The target is a Band 7 domain-containing protein from Variovorax.

Target sequence: MFPNAQVAFDELGDYSVELGQVKLLKQSPLHLQINAEVEAATVRRFPMVMVEKTAEVLAYGLFRTFIHTKANEVTVTALPVLQTFSDKGTTEKVLKDKSVQVRMTRAQAERVARDVVGVQNLNDLVAKELMGWGWSKPMLNTLGAGGRGVDPAFLKALGLQVNPPK

Starting minibinder sequence: KERKKIRRIIKKFRRLLEDYFSYLAYYDFPDHIPSRKKYEDEMEEVERKFLNGMSAKEIEKLLIKLIIKYIGE

Computed backbone of the complex, before any changes:
Amino acid sequence: MFPNAQVAFDELGDYSVELGQVKLLKQSPLHLQINAEVEAATVRRFPMVMVEKTAEVLAYGLFRTFIHTKANEVTVTALPVLQTFSDKGTTEKVLKDKSVQVRMTRAQAERVARDVVGVQNLNDLVAKELMGWGWSKPMLNTLGAGGRGVDPAFLKALGLQVNPPK
Amino acid sequence: KERKKIRRIIKKFRRLLEDYFSYLAYYDFPDHIPSRKKYEDEMEEVERKFLNGMSAKEIEKLLIKLIIKYIGE
Repeated sequence: MFPNAQVAFDELGDYSVELGQVKLLKQSPLHLQINAEVEAATVRRFPMVMVEKTAEVLAYGLFRTFIHTKANEVTVTALPVLQTFSDKGTTEKVLKDKSVQVRMTRAQAERVARDVVGVQNLNDLVAKELMGWGWSKPMLNTLGAGGRGVDPAFLKALGLQVNPPK
Repeated sequence: KERKKIRRIIKKFRRLLEDYFSYLAYYDFPDHIPSRKKYEDEMEEVERKFLNGMSAKEIEKLLIKLIIKYIGE
């Protein structure tokens, strides 16, 4: 259990304040911005990665805040960042017009975990790994682990569009 | 402190590669995906080079080369 989301995210290492991937927009009520980082060639070949990474980042920011801290509500803004890598360097394009914001309470997160993911407690969304905490198998199945797509019921619970772009 | 930063950088690049491989597995041909052991060995070698004195900037360049190797145009 960590004192706040920023400490938790830096220690978990998946999205960190140190690398600029997480930004505190407001302390009270808690509002975090998290970069949904996507690679340009991947987006060209598999355009649904934009929507799916955005959903994954929202799920991370919302549920990991409740799992790893005592917070009772959080708003997460997922900000897509398109990254292009080449021999000549790295460029980034921030896609502000594609950002998505979701507010959730702990009670809502508990209901989603139970009713959509099918687990009893928020802690059942994660499993201990060698170097920290990863998503459990039920949560991995819900998020659609590459290509399968995020479970439409989960997208609906977050208030997101259920149809991926072509 | 520097060690934690490098591990966070490695996680970022690992995630970008694994995103791509997961779509290949689902939509194209899983035979085009390197074995998990192969790319994990490459990622571990990057971490070993950091522990043996390679700078964070040099480590990031190696990670970019891996992106280009597996995803590149």

All structures and binding effects here are computed rather than measured, and the predictions may be mistaken.

## Round 1: F13K, D19V

F13K with D19V is likely to be very detrimental to binding relative to the baseline, the best design so far, which here is the starting binder. Both positions lie in the binder's first helix. K13 still touches target F85, but offers a charged chain where an aromatic ring suited that nonpolar partner. V19 meets target V49 and gives up the aspartate's salt bridge to target K53. Either change could be costly, and neither is kept.

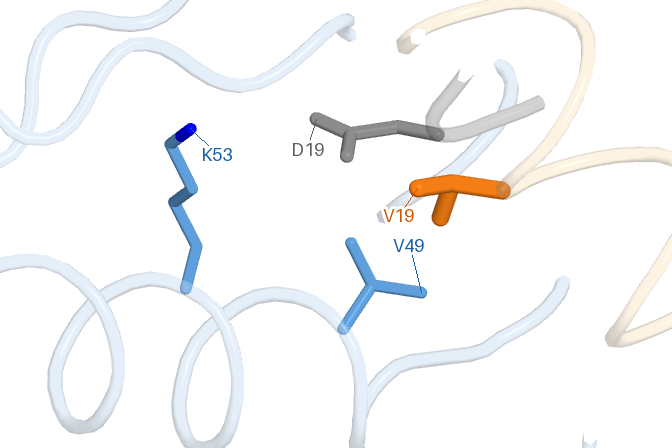
Close-up of D19V with target V49 and K53, showing the old side chain in gray, the new one in orange and target residues in blue. These views use one predicted model apiece and draw its polar contacts as dashes; some don't hold up in repeat predictions, and the text doesn't count them.

## Round 2: Y23V, I71Q

The prediction for Y23V with I71Q is a probable impairment. Binder Y23 lies against target F46, M48, V49, G146 and G147 and hydrogen-bonds to E52, whereas valine reaches only F46 and V49. In the third helix, Q71 settles against target E39 and A41, which isoleucine only grazed. Binder Y20 also loses its hold on target T42, R45 and F46, so the cost may be indirect. The baseline stands.

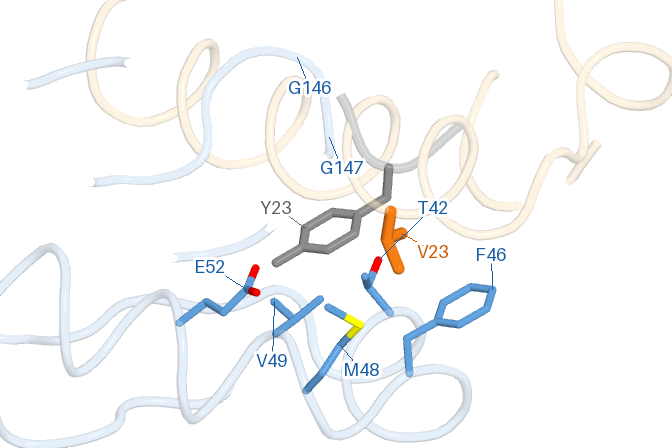
Close-up of Y23V with target T42, F46, M48, V49, E52, G146 and G147.

## Round 3: D19R, Y27W

D19R and Y27W leave a much weaker predicted binder. R19 forms a salt bridge with target E56, but puts a positive charge beside target K53, the aspartate's former partner. W27 preserves most of the tyrosine's contacts, including target F46, M48 and a hydrogen bond to the G147 backbone. The charge reversal is a plausible cause, though it is not tested alone. Both substitutions are dropped.

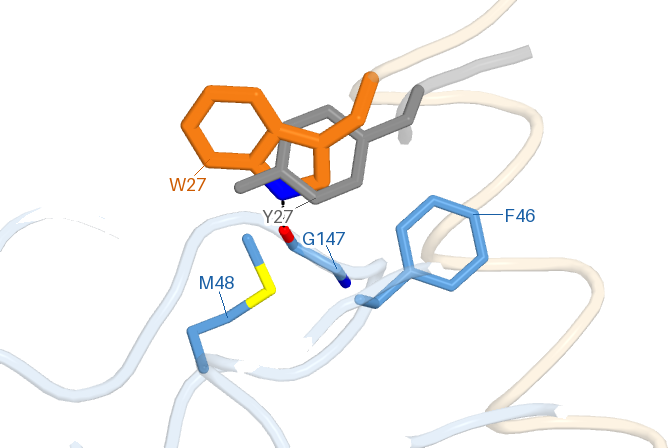
Close-up of Y27W with target F46, M48 and G147.

## Round 4: R8H, S22T, I64M

R8H, S22T and I64M together likely disfavor complex formation strongly. Binder R8 stretches along a target loop, forming a salt bridge with E18 and a hydrogen bond to the D10 backbone. The shorter, mostly neutral histidine loses both and bonds to the target G13 backbone instead. M64 only brushes target F85, against which isoleucine rested, and position 22 stays peripheral. The losses at 8 and 64 may both contribute, and the baseline is unchanged.

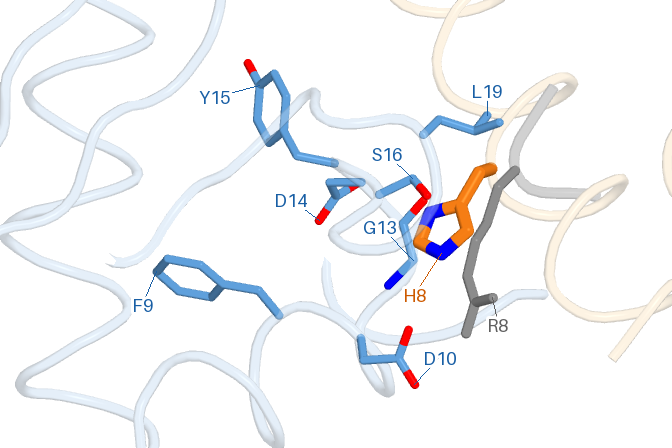
Close-up of R8H with target F9, D10, G13, D14, Y15, S16 and L19.

## Round 5: I9F, K12S

With I9F and K12S introduced, predicted affinity falls sharply. In the baseline, binder I9 touches target L19 and binder K12 forms a salt bridge with target E37. Serine cannot supply that charge, and phenylalanine may fit poorly in the isoleucine's place. The variant cannot be placed reliably on the target, so these explanations remain conjecture. It is set aside.

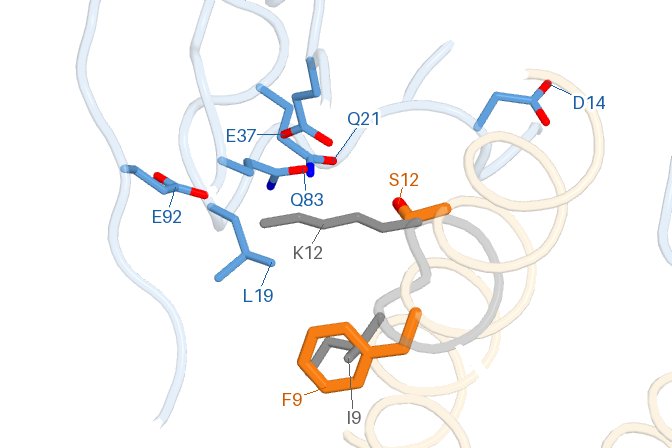
Close-up of K12S and I9F with target D14, L19, Q21, E37, Q83 and E92.

## Round 6: R8F, I68F

There is reason to expect that R8F with I68F makes binding weaker. F8 spreads across target D10 and the loop from G13 to S16, but cannot reproduce the arginine's salt bridge or backbone hydrogen bond. In the third helix, F68 adds target F85 to the existing contact with S86. The added nonpolar contact apparently fails to repay the lost polar interactions, and the baseline stays.

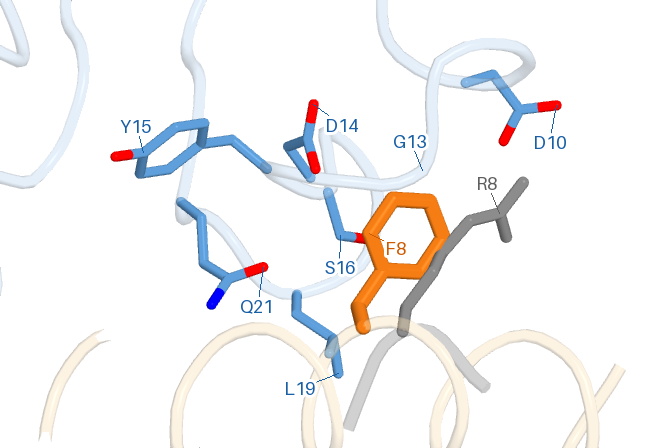
Close-up of R8F with target D10, G13, D14, Y15, S16, L19 and Q21.

## Round 7: K1S, R15H, Y23A

K1S, R15H and Y23A together are likely beneficial for binding relative to the baseline. Position 1 hardly meets the target with either side chain. Binder R15 formed a salt bridge with target E37 but sat near the like charge of target K53. H15 gives up both and hydrogen-bonds to target D14. A23 retains only the contact with target F46.

Relief of repulsion may help, and the tyrosine's broad contacts are evidently dispensable in this combination, but no single substitution can be credited. All three enter the new baseline.

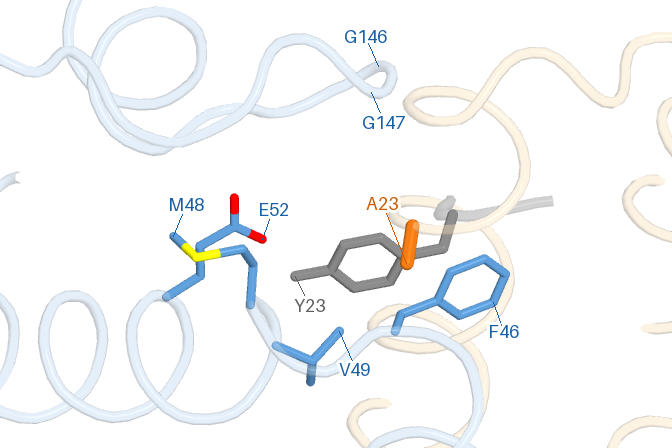
Close-up of Y23A with target F46, M48, V49, E52, G146 and G147.

## Round 8: L24A, Y27N

For L24A with Y27N, the computed verdict is a probable improvement. Both binder positions touch target F46 before and after, now through smaller side chains. Farther along the helix, binder R8 lies closer against target S16 and E18, and binder K12 gains a hydrogen bond to target Q83. Less bulk around F46 may let the helix seat differently, although some contacts are also lost. Both substitutions are carried forward.

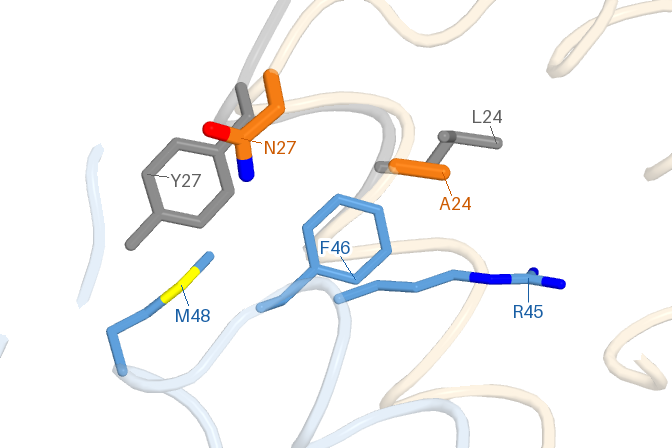
Close-up of Y27N and L24A with target R45, F46 and M48.

## Round 9: I68H, G72L

I68H and G72L are expected to leave a far weaker binder. Binder I68 rests against target S86, while the more polar histidine only skims F85 and S86. In the binder's tail, L72 replaces a flexible glycine and makes just glancing contact with target E39, A41 and F85. Binder K12 also loses its bond to target Q83. A looser fit may be responsible, and the baseline is retained.

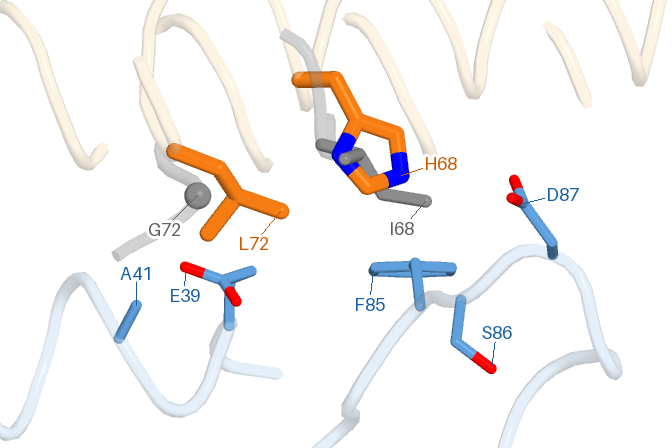
Close-up of I68H and G72L with target E39, A41, F85, S86 and D87.

## Round 10: R36H, I68H

R36H with I68H likely disfavors complex formation by a wide margin. Position 36, in the second helix, makes no lasting contact with the target in either form. H68 now hydrogen-bonds to the target F85 backbone, but the contact with S86 goes, and binder I67 comes away from F85. A second large predicted loss involving I68H suggests that histidine suits this spot poorly, though it never appears alone. Neither substitution is kept.

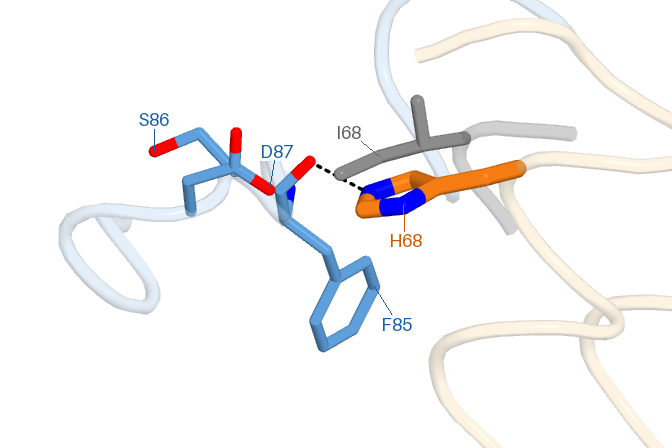
Close-up of I68H with target F85, S86 and D87.

## Round 11: K4R, K5M, I71W

Once K4R, K5M and I71W are introduced, modelled affinity drops steeply. R4 keeps the lysine's charge but loses its salt bridge to target E11, and M5 shifts from target E18 to L19. W71 hydrogen-bonds to target E39 and T42, while the backbone bond from position 71 to target R45 disappears. Binder I9 and I64 also leave target L19 and F85, respectively, which suggests a disturbed fit. The baseline holds.

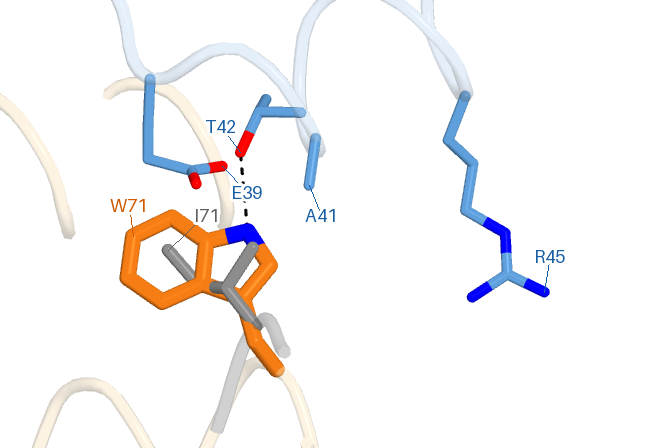
Close-up of I71W with target E39, A41, T42 and R45.

## Round 12: I9F, K11V, K12T

There is reason to expect that I9F, K11V and K12T make binding much weaker. F9 no longer holds target L19. V11 loses the lysine's salt bridge to target D14 and its hydrogen bond to the L12 backbone. T12 bonds to target Q21 instead of E37 and Q83. Short, neutral side chains seem poor replacements for lysines facing this acidic surface, though F9 may share the blame. All three are discarded.

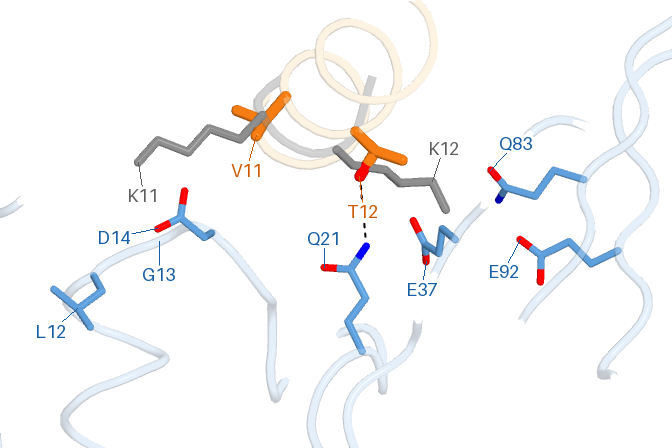
Close-up of K11V and K12T with target L12, G13, D14, Q21, E37, Q83 and E92.

## Round 13: D19A, I67V, I71W

Relative to the baseline, D19A, I67V and I71W are likely to be highly detrimental to binding. A19 forfeits the salt bridge to target K53, and the shorter V67 keeps target F85 but loses E39. W71 again bonds to target T42 at the expense of the backbone bond to R45. Every replacement of binder D19 has broken the K53 pairing and accompanied a large predicted loss, always alongside other changes. The baseline remains.

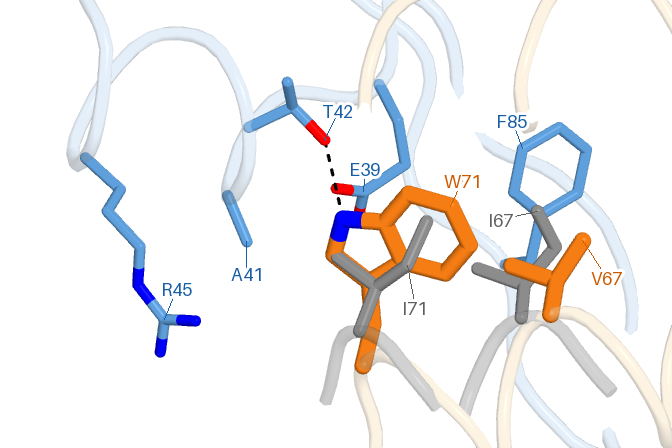
Close-up of I71W and I67V with target E39, A41, T42, R45 and F85.

## Round 14: K12L, F13L

For K12L with F13L, the prediction is a probable impairment, and a large one. L12 touches target E37 but can neither pair with its charge nor hydrogen-bond to target Q83. L13 is still hydrophobic, yet loses the phenylalanine's contact with target F85. This suggests that charge matters at 12 and shape or reach at 13. The pair is not adopted.

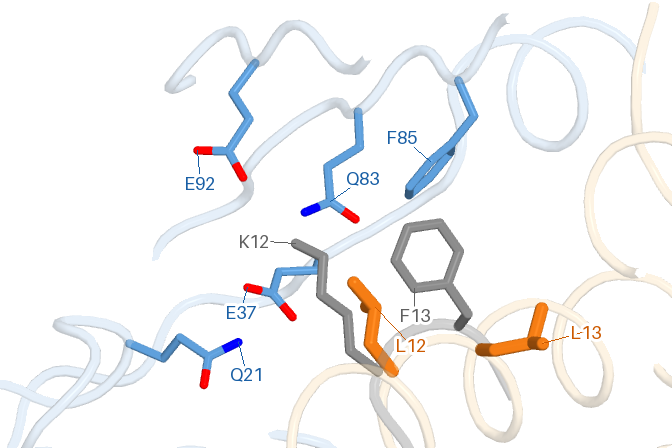
Close-up of K12L and F13L with target Q21, E37, Q83, F85 and E92.

## Round 15: L16G, E73D

L16G and E73D leave a binder predicted to be much weaker. Binder L16 nestles against target E37, V38 and F85, whereas the terminal E73 only grazes target R45. Glycine removes that central side chain and tends to destabilize helices, making it the likelier cause. No trustworthy bound arrangement emerges, so the new contacts are unknown. The baseline is kept.

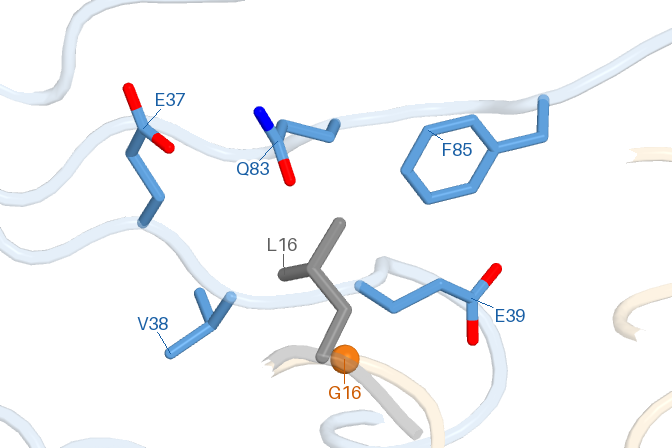
Close-up of L16G with target E37, V38, E39, Q83 and F85.

## Round 16: F29Y, E73R

F29Y with E73R likely leaves complex formation about the same. Y29, in a binder loop, keeps the aromatic contact with target F46 and also reaches R45. R73 loses a contact with target R45 that was already marginal. The main interactions at these positions appear preserved, and the baseline stays in place.

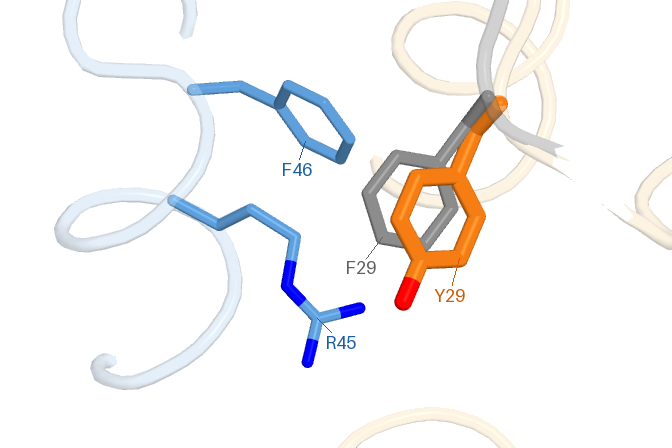
Close-up of F29Y with target R45 and F46.

## What the predictions favor

The best design overall comes from round 8. It carries K1S, R15H, Y23A, L24A and Y27N, and is predicted to bind better than the starting binder, with a confidently modelled interface.

Final sequence: SERKKIRRIIKKFRHLLEDYFSAAAYNDFPDHIPSRKKYEDEMEEVERKFLNGMSAKEIEKLLIKLIIKYIGE

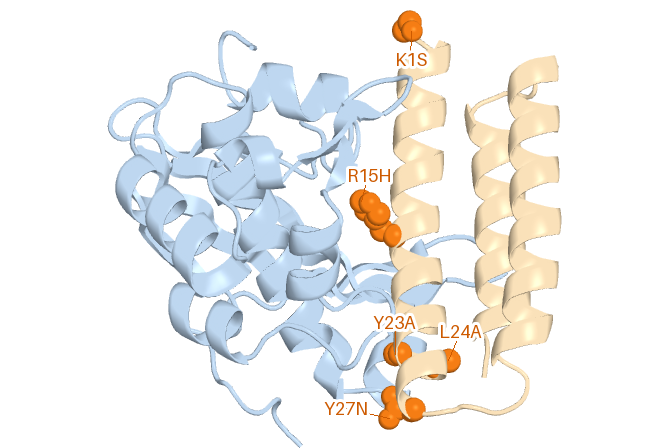
The whole final complex, with the target in pale blue, the binder in pale orange and side chains that differ from the start as orange spheres.

Because substitutions were always combined, preferences at single positions are inferences. The binder's first helix carries most of the interface. The predictions favor long, positive side chains facing the target's acidic residues: binder K4 with target E11, R8 with E18, K11 with D14, and K12 with E37 and Q83. Near target K53, they favor the negative D19 and, at position 15, a histidine that bonds to target D14.

Nonpolar contacts appear to need the right shape: binder I9 against target L19, binder F13, L16, I64 and I67 around target F85, and binder I68 beside target S86. Around target F46, the favored arrangement keeps binder Y20 and an aromatic ring at 29, with the smaller A23, A24 and N27 between them.

The predictions discourage removing the charges at binder positions 8, 11, 12 and 19, or thinning the cluster around target F85. They also count against phenylalanine at 9, glycine at 16, histidine at 68 and tryptophan at 71, even where such a side chain brings a new hydrogen bond.